Student: The target is thioredoxin from Acidimicrobiia: MTTRPHPTTDARFAFDVLRADQPVVVDFYADWCRSCQLLDPVLDELAADWGDRIRVVKLDVEANPHTAERYGVKGIPTLILFEAGEERDRMVNVIRRQAIEDRLGTLVP

The starting binder is a nanobody: QVQLQESGGGLVQAGGSLRLSCAASGSSISGVSVTWYRQAPGKQREWVATMLNPSITFYASSVEGRFTLSRDNAKNTVYLQMNSLKPEDTAVYYCNLKRGGRDYWGQGTQVTVSS

Computed backbone of the complex, before any changes:
């Protein structure tokens, strides 16, 4: 079974992220962002490995600027960990799998 | 119908400045992102800068520190102030607006920087 990152929007963010029963990692990205493109396969692998334990969600900041503004996303890619509807941590311009796993391993079971 | 019109291009010597305008009609620029791209002859279109809102802007590394985005909501216009221009900045500049899952493009304005 392969779980994949899936898109959210300004309209769906509360449902997809804030009201989720599990921790959610949100990838704030844009199509023109080269580092975001490098991060994509890393997130594909992590989502598959995490399955239902941690949800991976993507938000295009150009198409969904209100959520990017709400969370003050000023650099991309930005990964934000949400748990129980609250931001727990964020990683700005971190694209290496090991760095992401090291950071999240201290925050989620 | 959303329409975008770029203006402000021209011929300028290296080290000079230009201010490009992207005037929108048929949609307010408030609450939407506006992006500038450029395309030089024989090259692929290149991302230049994006304004999500007045507080959140992004710039390509090749222009950061030299180009500045701003906007005037009353005129429904986004500006790209281009300082310290280089011959490498020579291109047709396009603005893009994303709304309702669609991209809207202007016709472009030519910027030519002579050495």

How does it sit?

Tutor: Numbering each chain sequentially, the binder's Ser33, Thr35 and Thr50 hydrogen-bond to the target's Glu62, with Lys98 of CDR3 alongside. Framework Trp47 and CDR2's Thr50 and Phe58 meet the target's Trp32. Phe58 also covers the target loop from Lys74 to Ile76, while Leu52 touches Val61 and Ile56 touches Lys74. All structures and effects here come from comparing predicted interfaces, not from measurement.

Student: Is the N53R mutant predicted to be better, worse or tied?

Tutor: Far worse. The binder's Asn53 in CDR2 only grazes the target's Glu69. Arginine could in principle pair with that acid, yet no reliable complex emerges. Its long side chain may not fit here.

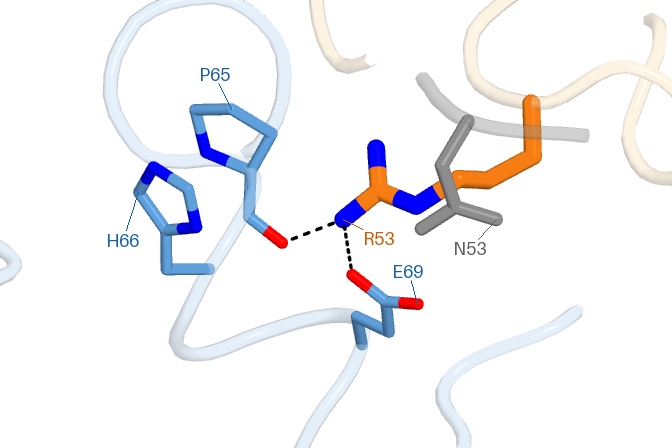
N53R near the target's Pro65, His66 and Glu69, with the old side chain gray, the new one orange and target residues blue. Throughout, dashed lines are the polar contacts of just the one model drawn; the discussion ignores those that don't recur across predictions.

Student: Does K98M hurt predicted binding?

Tutor: Yes, badly. The binder's Lys98 lies against the target's Glu62, and with methionine the placement becomes uncertain. Methionine is similarly long but neutral, which suggests that positive charge matters beside this acid. The starting design remains the incumbent.

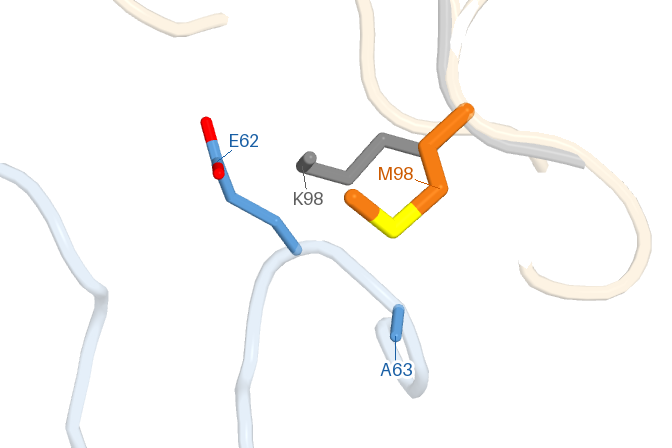
K98M laid onto the earlier design's pose, with the target's Glu62 and Ala63.

Student: What's the predicted outcome of L52V with D103R?

Tutor: An improvement, and both are carried forward. The smaller Val52 rests on the target's Glu62 and Pro65, where leucine met Val61. In CDR3, Asp103 had no lasting contact, but Arg103 forms salt bridges to the target's Asp31 and Glu62. The binder's Phe58 now reaches Val61, though Lys98 leaves Glu62. Replacing an acid with a base plausibly suits this acidic patch, but neither substitution is isolated.

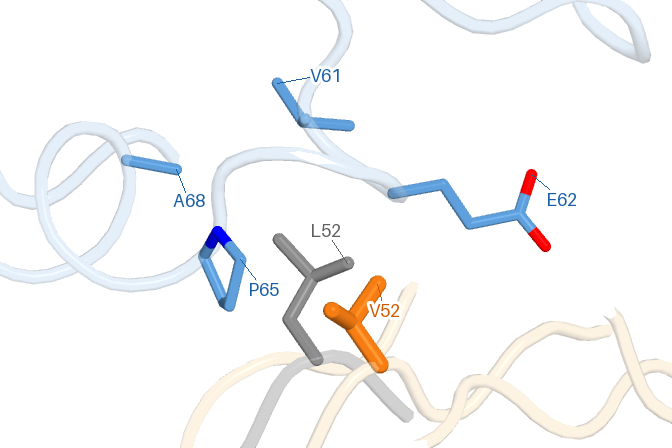
L52V with the target's Val61, Glu62, Pro65 and Ala68.

Student: With V52D and F58Y, is modelled binding stronger or weaker?

Tutor: Much weaker, with no trustworthy arrangement. Aspartate puts a negative charge where valine touched the target's Glu62 and Pro65. Tyrosine adds a hydroxyl to a ring nestled among the target's Trp32, Val61 and Ile76. Either could be responsible.

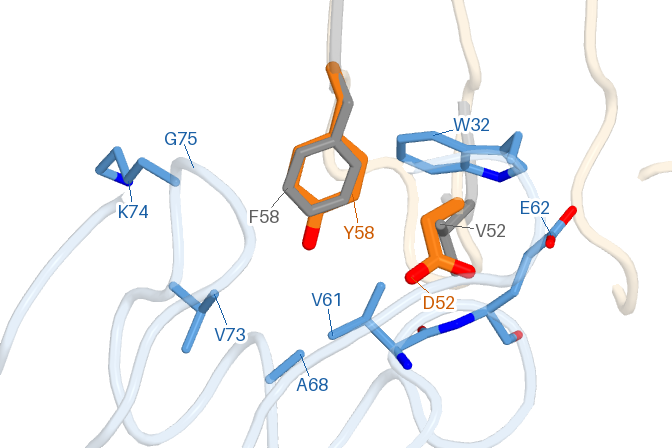
F58Y and V52D laid onto the earlier design's pose, with target residues including Trp32, Val61, Glu62 and Lys74.

Student: Does the N53L, F58L mutant gain or lose predicted affinity against the incumbent?

Tutor: It loses a great deal. Leu53 settles against the target's Pro65 and Glu69, which asparagine only skimmed. But Leu58 misses the target's Val61, and the binder's Thr50 loses its hydrogen bond to Trp32. Leucine may fill this hollow less well than a flat ring, though position 53 could share the blame.

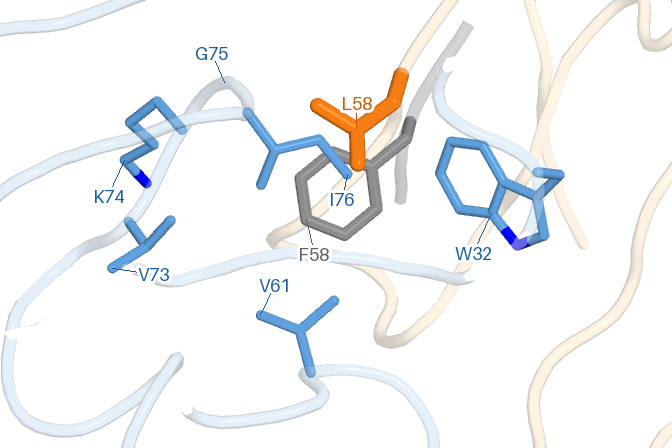
F58L with the target's Trp32, Val61 and Val73 through Ile76.

Student: Would V52W with R103K give the target a stronger partner?

Tutor: No, a far weaker one in the prediction, with no dependable pose. Tryptophan may crowd valine's spot by the target's Glu62 and Pro65. Lysine keeps the charge but lacks arginine's broad, forked tip, which may help span Asp31 and Glu62.

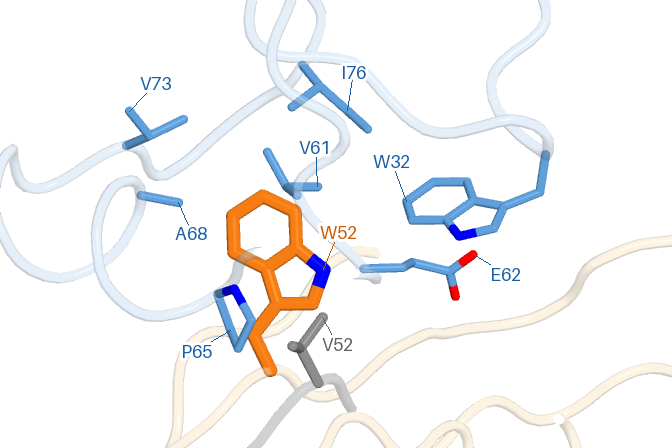
V52W with target residues including Trp32, Val61, Glu62 and Pro65.

Student: How would you tag T50S with R103E: better, worse or tie?

Tutor: Far worse, as computed. Ser50 keeps threonine's hydrogen bond to the target's Trp32 and adds one to Glu62. Glu103, however, gives up the salt bridges to Asp31 and Glu62, and the binder's Ser33 loses its bond to Glu62. Repulsion between acids is a plausible cause, although the serine is not cleared.

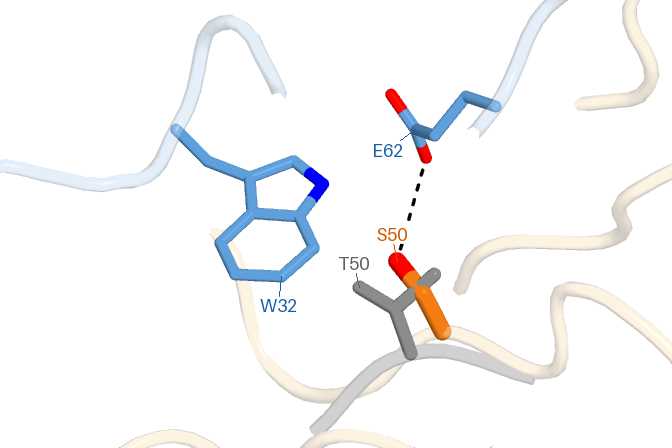
T50S with the target's Trp32 and Glu62.

Student: Do N53T, S55N and F58V together hurt binding?

Tutor: Yes, the predicted loss is large. Thr53 gains a hydrogen bond to the target's Glu69, and Asn55 keeps the one serine made. But Val58 falls short of the target's Val61, the binder's Val52 shifts from Glu62 and Pro65 toward Val61, and Thr50 again loses its bond to Trp32. The echo of Leu58 suggests that the ring helps hold CDR2 in place.

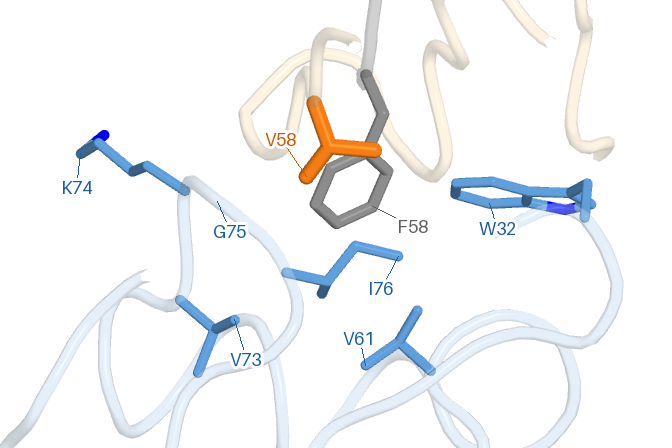
F58V with the target's Trp32, Val61 and Val73 through Ile76.

Student: What outcome is expected from I56L?

Tutor: An improvement, so it joins the incumbent. Isoleucine at this CDR2 position has come to lie against Pro65, Ala68 and Glu69 on a target helix. Leucine touches the same residues, and the binder's Asn53 gains a hydrogen bond to Glu69. Branching farther from the backbone may let the loop sit more snugly.

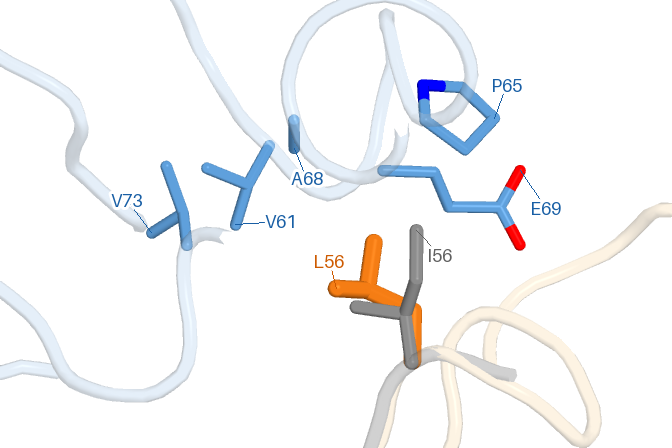
I56L with the target's Val61, Pro65, Ala68, Glu69 and Val73.

Student: Stronger or weaker for S33Y with T57L?

Tutor: Much weaker by prediction, and the binder finds no convincing position. Ser33 in CDR1 hydrogen-bonds to the target's Glu62 at close range, where tyrosine may be too large. Thr57 in CDR2 hardly meets the target's Lys74, so I suspect position 33 more, without proof.

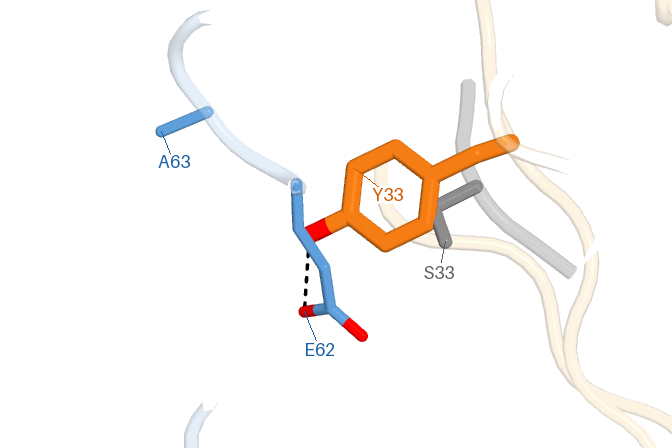
S33Y with the target's Glu62 and Ala63.

Student: Does the T50S, L56F mutant gain or lose affinity?

Tutor: It loses heavily in the model. Ser50 retains the bond to the target's Trp32. Phe56 leaves Pro65 and Glu69 for Val61, Val73 and Lys74, still touching Ala68, and the binder's Asn53 loses its bond to Glu69. The ring may unsettle the loop, but losing threonine's methyl group could also matter.

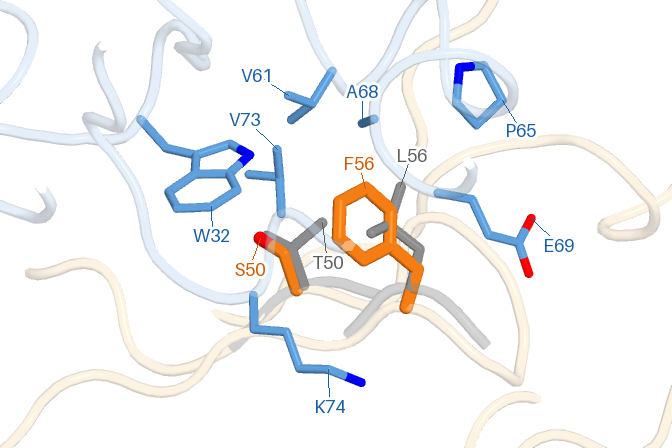
L56F and T50S with target residues including Trp32, Val61, Ala68 and Lys74.

Student: Do N53V, S55D and L56F make a stronger partner than the incumbent?

Tutor: No, a predicted weaker one. Here Phe56 keeps leucine's contacts, so it need not move. Val53 touches the target's Pro65 but cannot hydrogen-bond to Glu69, and Asp55, perhaps repelled by that acid, makes no stable contact. The binder's Lys98, which in the incumbent bridges to the target's Asp31 and Glu62, also loses the Glu62 link.

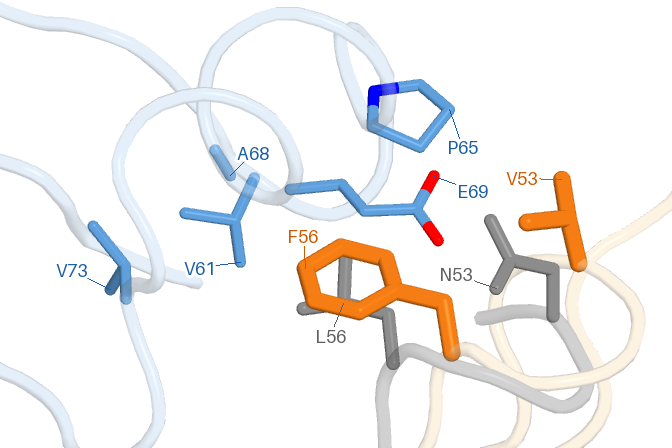
L56F and N53V with the target's Val61, Pro65, Ala68, Glu69 and Val73.

Student: Better, worse or tie for S55H with T57F?

Tutor: A predicted tie, so the incumbent stays. Like the residues they replace, His55 only brushes the target's Glu69 and Phe57 its Lys74. The framework's Tyr37 gains contact with the target's Trp32, to no clear benefit. These edge positions seem to have room for larger side chains.

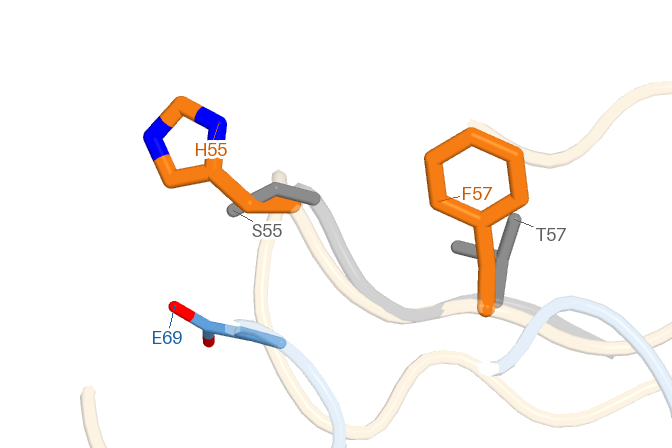
S55H and T57F with the target's Glu69.

Student: Does V52N with K98P hurt?

Tutor: Yes, predicted binding falls sharply, and the pose is unresolved. Asparagine puts a polar amide where valine met the target's Glu62 and Pro65. Proline removes lysine's salt bridges to Asp31 and Glu62 and may distort CDR3. Their effects cannot be separated.

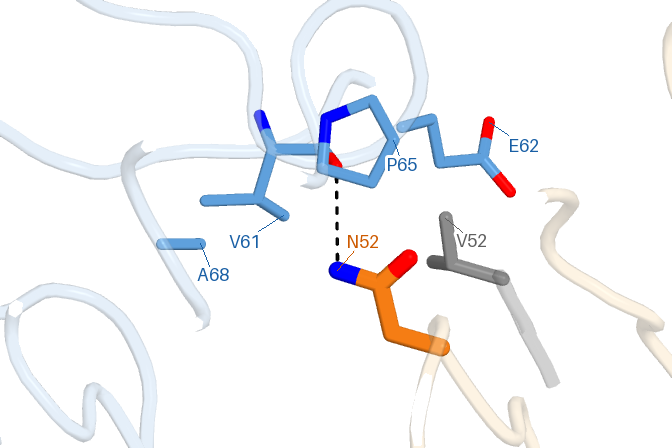
V52N with the target's Val61, Glu62, Pro65 and Ala68.

Student: What's the binding outcome of T50V with R103Y?

Tutor: A large predicted reduction, without a credible complex. Valine has threonine's shape but no hydroxyl to bond with the target's Trp32. Tyrosine lacks the charge that pairs Arg103 with Asp31 and Glu62. Either loss could suffice.

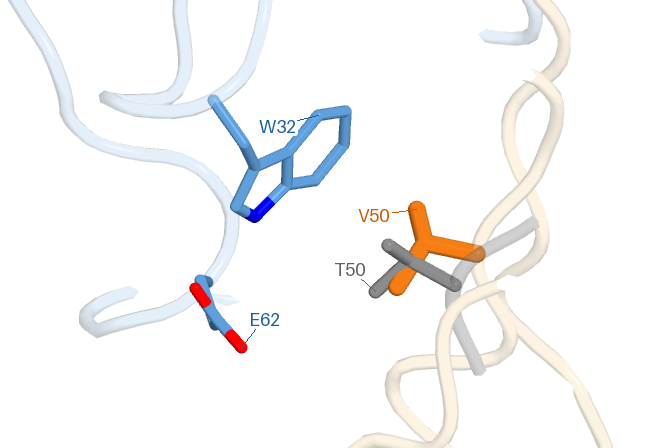
T50V with the target's Trp32 and Glu62.

Student: With N53T, S55H and K98R, is the mutant stronger or weaker?

Tutor: Stronger, as predicted, and all three are kept. Thr53 preserves the hydrogen bond to the target's Glu69 and adds contact with Pro65, while His55 stays peripheral. Arg98 bridges to Asp60 and Glu62, where lysine paired with Asp31 and Glu62, and Arg103 still covers Asp31. The arginines may share the acidic patch more effectively, though no substitution is isolated. Thr53 also appeared in a poor mutant, one lacking Phe58.

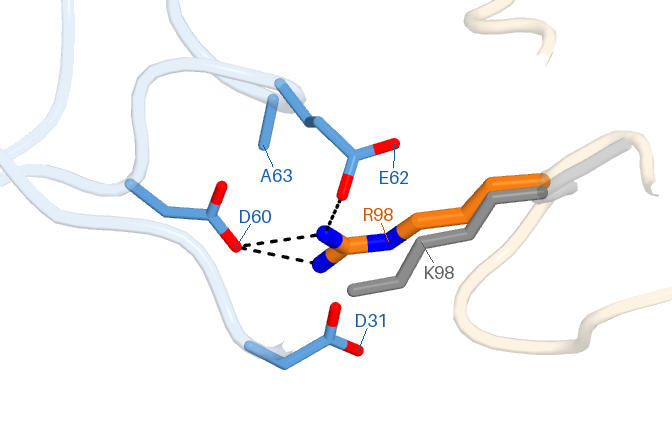
K98R with the target's Asp31, Asp60, Glu62 and Ala63.

Student: Which design is best overall?

Tutor: That one, carrying L52V, N53T, S55H, I56L, K98R and D103R. It is predicted to bind far better than the start, with a confidently modelled interface: QVQLQESGGGLVQAGGSLRLSCAASGSSISGVSVTWYRQAPGKQREWVATMVTPHLTFYASSVEGRFTLSRDNAKNTVYLQMNSLKPEDTAVYYCNLRRGGRRYWGQGTQVTVSS

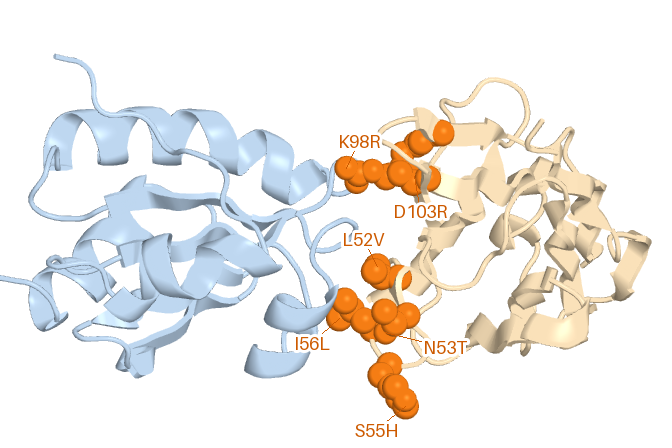
The whole final complex, with the target pale blue, the binder pale orange and side chains that differ from the start as orange spheres.

Student: What does this target want from a binder?

Tutor: The predictions favor positive charge facing its Asp31, Asp60 and Glu62, best supplied here by the binder's Arg98 and Arg103, with a small Ser33 bonding to Glu62. Around the target's Trp32, they favor Thr50's hydroxyl and the aromatic Tyr37, Trp47 and Phe58, the last also covering Val61 and the Lys74 loop. Along the target's helix, they favor compact Val52, aliphatic Leu56 and a small hydrogen-bonding residue at 53. Positions 55 and 57 appear more tolerant.

They disfavor arginine at 53 and losing the charge at 98. On less direct evidence, from combined substitutions, they also disfavor acids facing the target's acids, replacing Thr50, Phe58 or Arg103, bulky rings at 33, 52 or 56, and polar side chains at 52.